# Side-chain variants of a minibinder against an SH3b domain-containing protein

The starting design is a helical, 93-residue minibinder, modelled with its first helix lying across strands and loops of an SH3b domain-containing protein from Burkholderiales. All structures and binding outcomes described here are computed, and none is measured.

Target sequence: MKSARLFLLSAALMCATAVAHAIEYKSIGPAPAVLYDAPSLKGRKVFIAPRGMPVEVVLTYGEWVKIRDAAGDLNWVESKMLVARRNVVVRAPGARVREAAADNAAVSFSADKGVLLELVEVAPAGWLKVRHRDGPSGFVKAGEVWGE

Starting design: SEEAANEFYEGFLELETEVFSAEDVVEGQGAKATLEELKNAEKQLKKILKKAKKLQKKYKNAPKYIRKQIKAYIKWLEKLLKRAKKKIKKAEQ

A model of the two together, with the target as the first chain:
């Protein structure tokens, strides 16, 4: 008898959960970007973001985007400076990029903290498939990088 | 001052842009760079490193967040230069 009420409650809950989960990541494009403390060219310049740097998109305001970086800092960048290509940045010293998504897989190469890796795909069990430059793909633990 | 910080970031942006060709030669995964290309990249990196150190010296009294940024950039340039020198030695074998 109360099916319509349960259905409406379920729909409201589904709407609330959909709002809570989308973390949007983008990257600085092929040119380095000036970061500002306000969404205005008259804002104070606070950082030069290198090309390809991954960012979390927090808020879009006109031609400006509020972004969070790997250090957790919040700043503003012009939307034209961002691209949809996904990168991650190594945050662990000597992150191991492996030949397969397993702890016992052979290490293909190690990447220093601050190295940018292209995100090819998210793999199960906390693995990310990544690529350094135009080289072959490999697998890194999500905890060793930032941007996913 | 805000004027000084703006001047710092304008200089820093120029360095970040100037480094692209040398970075691509040293870090590239595609066609192997020639010895001549590696030596030119090394010379370019040395020149950029000198400019970065001049920028750091000019703004030695700037706030900590500015001084940290240029210091980190100089460390990165030094690592890149070391990698270039290593590739040159390997190519000369």
């Amino acid at each position: 008898m109360k099916s319509a009420r349960l259905f409406l409650l379920s729909a409201a809950l589904m709407c609330a959960t959909a709002v809570a989960h989308a973390i949007e990541y983008k990257s600085i494009g092929p040119a380095p970007a000036v970061l500002y403390d306000a969404p205005s060219l008259k804002g104070r310049k606070v950082f030069i973001a290198p090309r390809g740097m991954p960012v979390e998109v927090v808020l879009t305001y006109g031609e400006w985007v509020k972004i969070r970086d790997a250090a957790g800092d919040l700043n503003w960048v012009e939307s034209k400076m961002l691209v949809a290509r996904r990168n991650v940045v190594v945050r662990a010293p000597g992150a191991r990029v492996r030949e397969a998504a397993a702890d016992n897989a052979a290490v293909s190469f190690s990447a220093d903290k601050g190295v940018l890796l292209e995100l090819v795909e998210v793999a199960p069990a906390g693995w990310l498939k990544v690529r350094h430059r135009d080289g072959p793909s490999g697998f890194v633990k999500a905890g060793e990088v930032w941007g996913e | 001052s805000e004027e000084a910080a703006n001047e710092f970031y304008e200089g820093f942006l120029e360095l970040e842009t100037e480094v692209f060709s040398a970075e691509d030669v040293v870090e590239g995964q595609g066609a192997k760079a020639t010895l001549e290309e590696l030596k030119n990249a090394e010379k370019q990196l040395k020149k950029i490193l000198k400019k970065a150190k001049k920028l750091q010296k000019k703004y030695k009294n700037a706030p900590k967040y500015i001084r940290k940024q240029i210091k980190a950039y100089i460390k990165w340039l030094e690592k890149l230069l070391k990698r270039a020198k290593k590739k040159i030695k390997k190519a000369e074998q």

On binder helix 1, Tyr9 lies along target residues Lys45 to Ile48 and hydrogen-bonds to the backbone of Val46. Binder Phe12, Leu13, Glu16 and Phe20 together cover a nonpolar patch formed by target Pro32 and Ile48. Farther along, binder Glu23 and Asp24 form salt bridges with target Arg51 and Arg133, while binder Gln29, in a loop, meets target His132 to Gly135. From helix 3, binder Gln69 rests against target Phe47 and also bonds to the Val46 backbone.

Each mutant is made from and compared with the working design, the best-scoring sequence up to that point. Swaps always refer to binder residues.

1. Tyr65Lys scores above the starting design and is carried forward. On helix 3, the tyrosine only grazes target Arg44, Lys45 and Val46, whereas the lysine just reaches target Asp73. A positive charge near that carboxylate may help, although such faint contacts explain little.

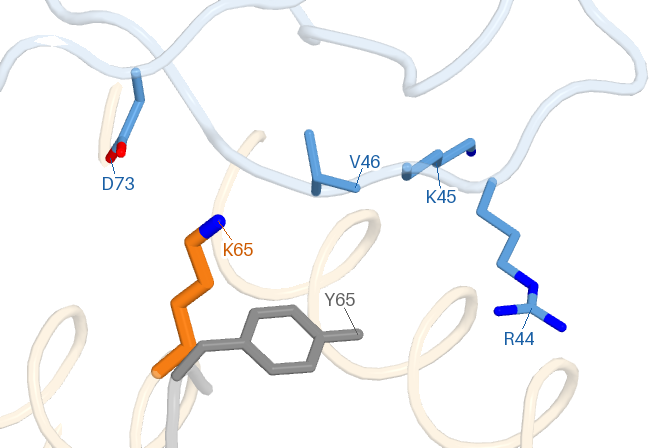
Tyr65Lys is shown with target Arg44, Lys45, Val46 and Asp73, with the old side chain gray, the new one orange and target residues blue. Only one of the repeated predictions is pictured each time, with dashes for its possible hydrogen bonds; the discussion ignores those that don't recur across predictions.

2. Glu2Met + Glu16Leu scores far below the working design. Beforehand, Glu2 leans on target Arg44, and Glu16 on target Pro32 and Ile48. The mutant cannot be placed reliably on the target, so its contacts are unknown, and neither swap can be singled out.

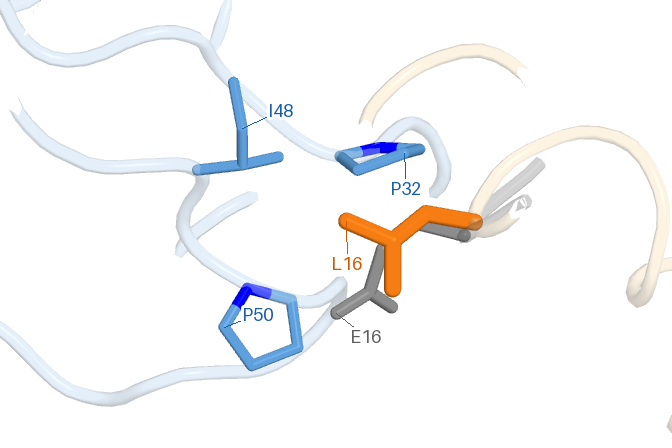
Glu16Leu is shown with target Pro32, Ile48 and Pro50.

3. Leu13Ile is predicted to be severely damaging. Leu13 nestles against target Pro32 and Ile48, and with isoleucine no dependable complex emerges. The two side chains share their size and nonpolar character, which suggests that shape matters: isoleucine branches closer to the backbone and is also less favorable in a helix.

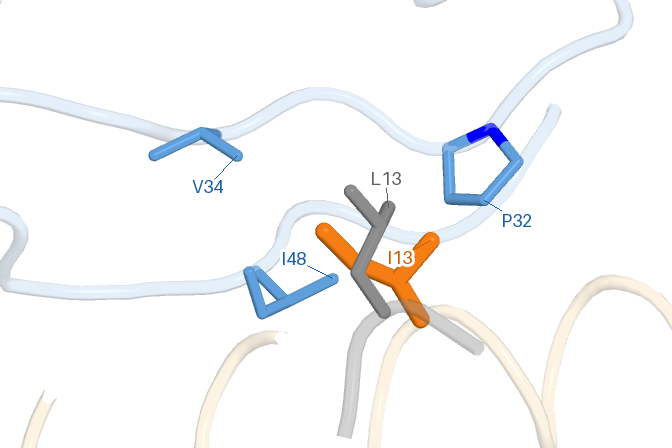
Leu13Ile appears beside target Pro32, Val34 and Ile48.

4. Leu13Glu also scores far below the working design. The leucine's fit against target Pro32 and Ile48 gives way to an uncertain binding mode. A carboxylate would probably have to shed water on this nonpolar patch without finding a partner for its charge.

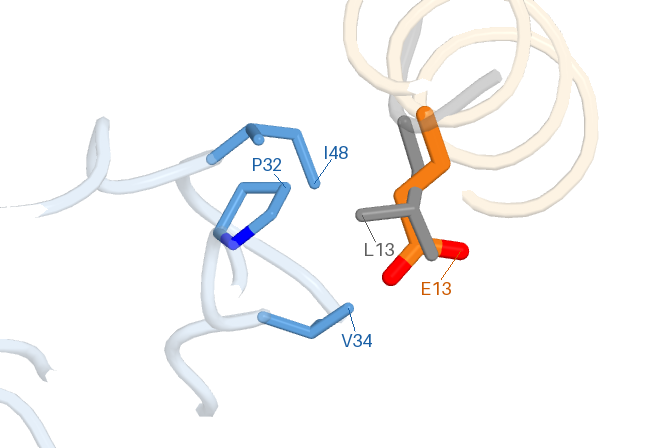
Leu13Glu is overlaid on the earlier design's pose, with target Pro32, Val34 and Ile48.

5. For Glu23His + Glu27Arg, the predicted damage is large. In the working design, Glu23 pairs with target Arg51 and Arg133, and Glu27 lies against the latter. The mutant's placement is unresolved. Removing two acids and adding a positive charge beside these arginines plausibly turns attraction into repulsion, though each swap's share is unknown.

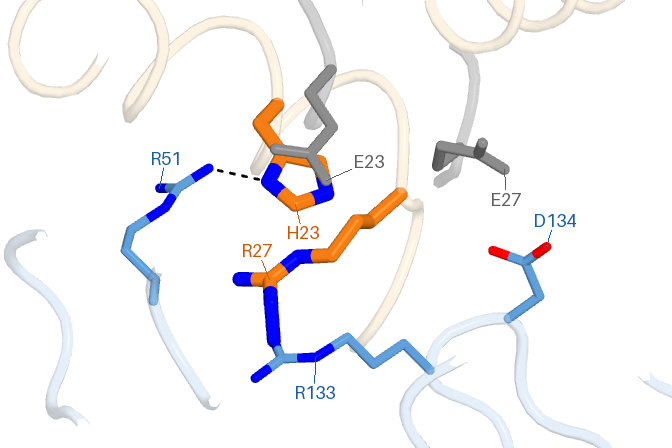
Glu23His + Glu27Arg is shown with target Arg51, Arg133 and Asp134.

6. Asn6Tyr + Leu13Phe scores far below the working design. Asn6 only brushes target Lys45, while Leu13 sits on target Pro32 and Ile48, and neither new ring can be located with confidence. Phenylalanine may be too bulky at an already sensitive position, but the tyrosine could also contribute.

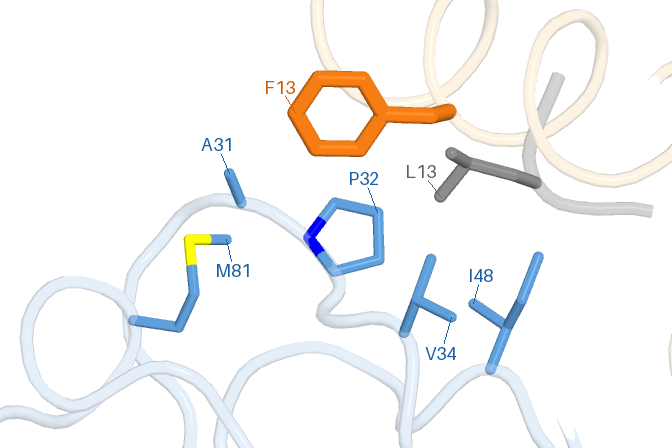
Leu13Phe appears with target Ala31, Pro32, Val34, Ile48 and Met81.

7. Asn6Glu + Gln69Ala is predicted to be highly damaging. No trustworthy arrangement is found for this mutant. Alanine cannot reproduce the glutamine's hydrogen bond to the backbone of target Val46 and offers less surface to target Phe47. That is a plausible cause, but it cannot be separated from the swap near target Lys45.

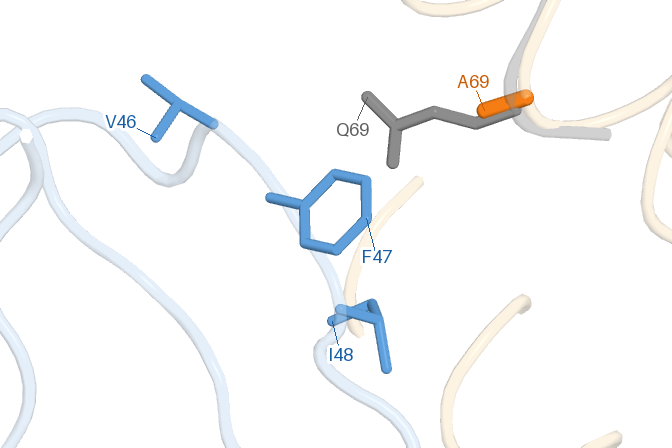
Gln69Ala is overlaid on the earlier design's pose, with target Val46, Phe47 and Ile48.

8. With Asn6Gln + Tyr9Asp, the mutant scores far below the working design. Its position on the target is uncertain. Aspartate is short and charged, and so unlikely to replace a ring that spans target Lys45 to Ile48 and bonds to the backbone there. Asn6 makes much less contact, although its replacement may matter too.

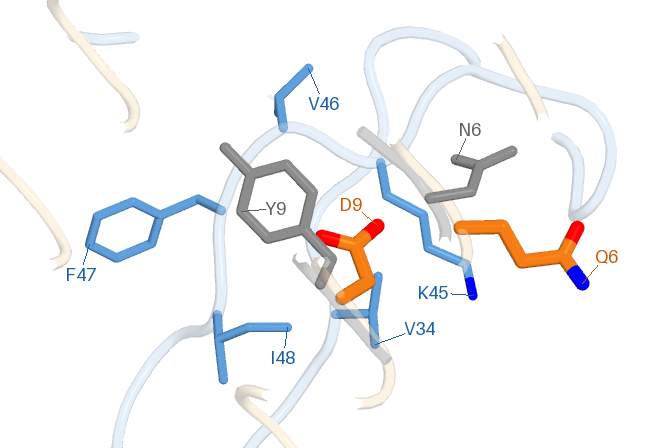
Asn6Gln + Tyr9Asp is overlaid on the earlier design's pose, with target Val34 and Lys45 to Ile48.

9. Tyr9Ile + Glu23Asp is predicted to be strongly damaging. Ile9 still touches target Lys45 and Ile48 but loses Val46, Phe47 and the backbone hydrogen bond, whereas Asp23 keeps the salt bridges to target Arg51 and Arg133. Elsewhere, binder Gln69 moves its backbone bond from target Val46 to Ile48, and binder Lys87 gains a salt bridge to target Asp134. The contacts point to the missing tyrosine, without isolating it.

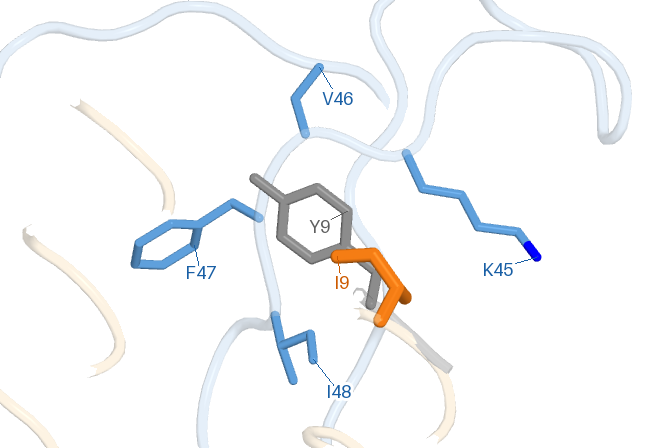
Tyr9Ile is shown with target Lys45, Val46, Phe47 and Ile48.

10. Glu10Asp is predicted to be advantageous and joins Tyr65Lys in the working design. Both acids form a salt bridge from helix 1 to target Lys45, so the contacts do not explain the gain. The shorter side chain may give up less freedom in making the same pair.

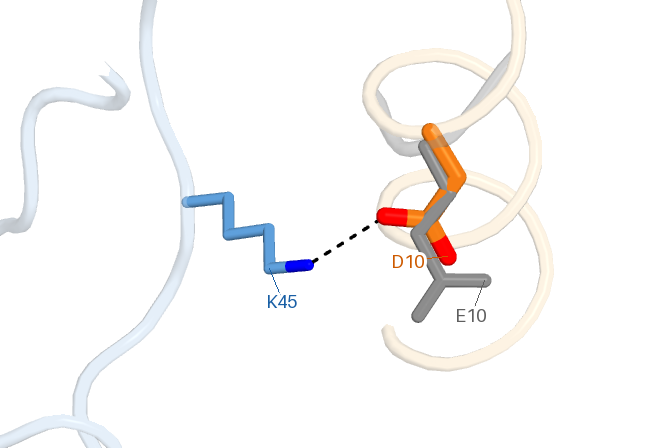
Glu10Asp appears beside target Lys45.

11. Asp24Trp scores below the working design. The aspartate bridges to target Arg51 and Arg133, while the tryptophan finds no lasting partner, and binder Phe20 also loses contact with target Pro32. The likely cost is the loss of a negative charge facing the arginines.

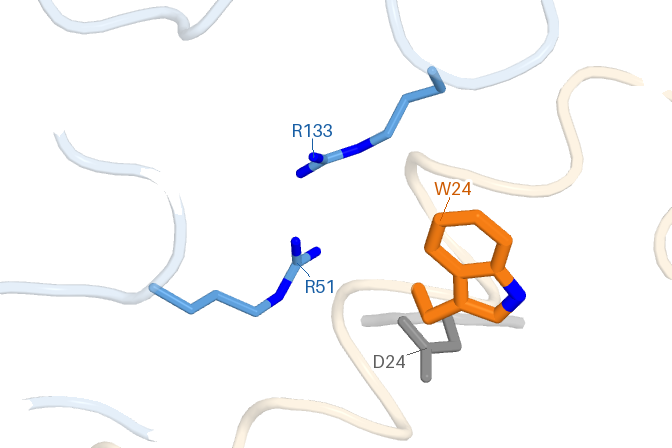
Asp24Trp is shown with target Arg51 and Arg133.

12. Glu27Trp is predicted to be damaging. The glutamate rests on target Arg133, whereas the indole lies against target His132 and Asp134, and binder Gln69 loses its bond to the backbone of target Val46. The new ring contacts apparently do not make up for that bond and an acid near the arginine.

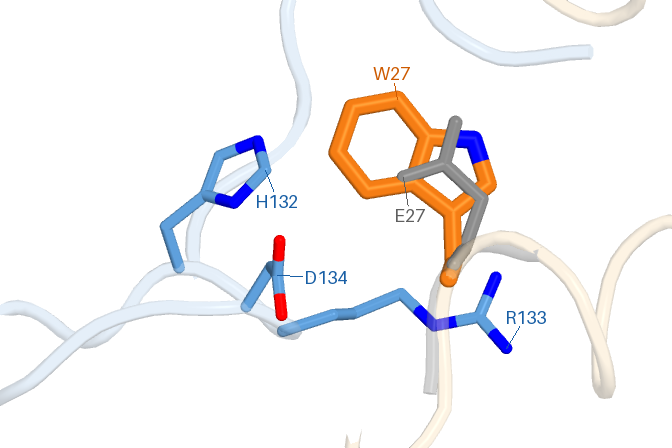
Glu27Trp is shown with target His132, Arg133 and Asp134, with the old binder overlaid on the new pose.

13. Glu16Met scores above the working design and is retained. The glutamate contacts target Pro32 and Ile48, and the methionine meets target Ile48 and Pro50. A flexible, uncharged chain probably suits this nonpolar surface better. Leucine is also nonpolar, so the result for mutant 2 may reflect its branched shape or the accompanying Glu2Met.

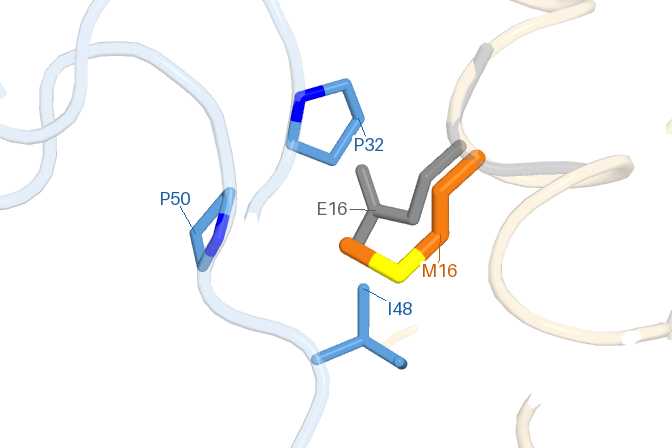
Glu16Met appears with target Pro32, Ile48 and Pro50.

14. Phe12Leu + Phe20Leu is predicted to be advantageous, and both swaps are kept. Leu12 preserves the contact with target Ile48, while Leu20 stays on target Arg51 but leaves Pro32, which binder Met16 now reaches. On helix 3, binder Lys65 gains a hydrogen bond to the backbone of target Val46, and binder Gln69 shifts its bond from there to target Ile48. Binder Arg83 loses a salt bridge to target Asp134. Smaller side chains may let the helices settle more favorably, but neither swap can be credited alone.

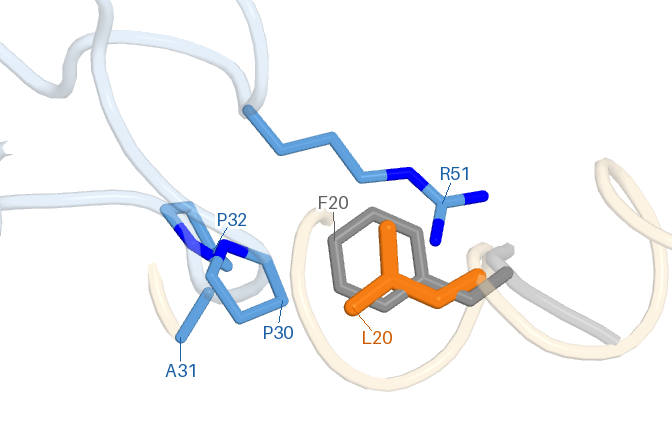
Phe20Leu is shown with target Pro30, Ala31, Pro32 and Arg51.

15. Arg83Ser is predicted to be tolerated, scoring about level with the working design, and is not adopted. The arginine now only skims target Asp134, and the serine makes no persistent contact, which suggests a peripheral position. Binder Lys65 loses its bond to the backbone of target Val46 at no evident cost.

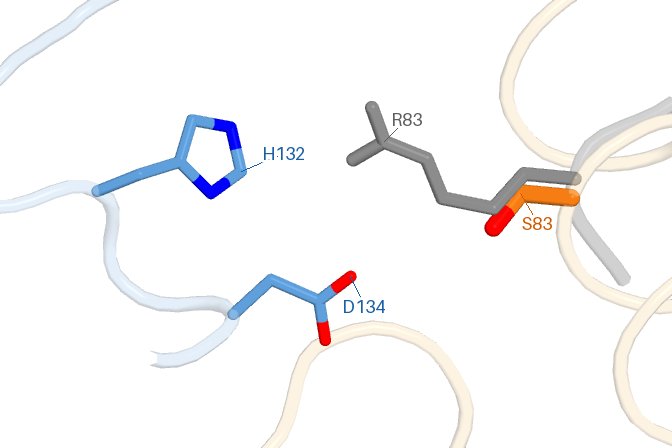
Arg83Ser appears with target His132 and Asp134.

The best design overall is mutant 14, which carries Glu10Asp + Phe12Leu + Glu16Met + Phe20Leu + Tyr65Lys. It scores far above the starting design, and its interface is predicted with confidence.

Final design: SEEAANEFYDGLLELMTEVLSAEDVVEGQGAKATLEELKNAEKQLKKILKKAKKLQKKYKNAPKKIRKQIKAYIKWLEKLLKRAKKKIKKAEQ

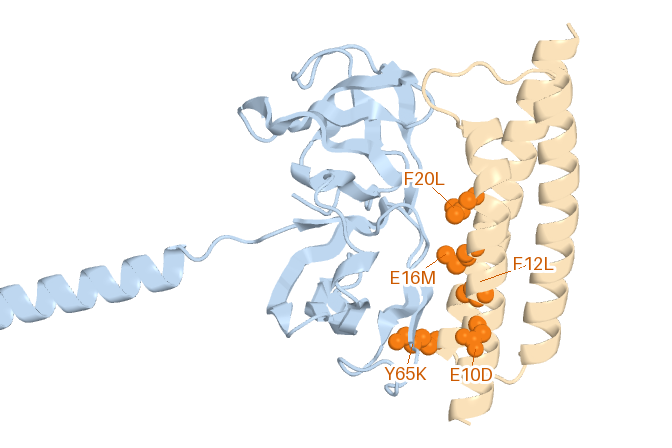
The whole final complex is shown with the target pale blue, the binder pale orange and the side chains that differ from the start as orange spheres.

Against this target, the predictions favor a nonpolar helix face flanked by acids. Binder Leu12, Leu13 and Met16 cover the surface formed by target Pro32, Ile48 and Pro50, with binder Leu20 against target Arg51. Beside them, binder Tyr9 and Gln69 combine packing with hydrogen bonds to the target backbone at Val46 and Ile48, and lysine is preferred to tyrosine at binder position 65. On the flanks, binder Asp10 pairs with target Lys45, and binder Glu23 and Asp24 with target Arg51 and Arg133. Binder Lys79 and Lys87 add salt bridges to target Asp112 and Asp134, although no swap tests them.

The predictions argue most directly against isoleucine or glutamate at binder position 13 and tryptophan in place of the acids at 24 and 27. Paired swaps also suggest avoiding a ring at 13, smaller side chains at 9 or 69, and positive charge facing the target's Arg51 and Arg133.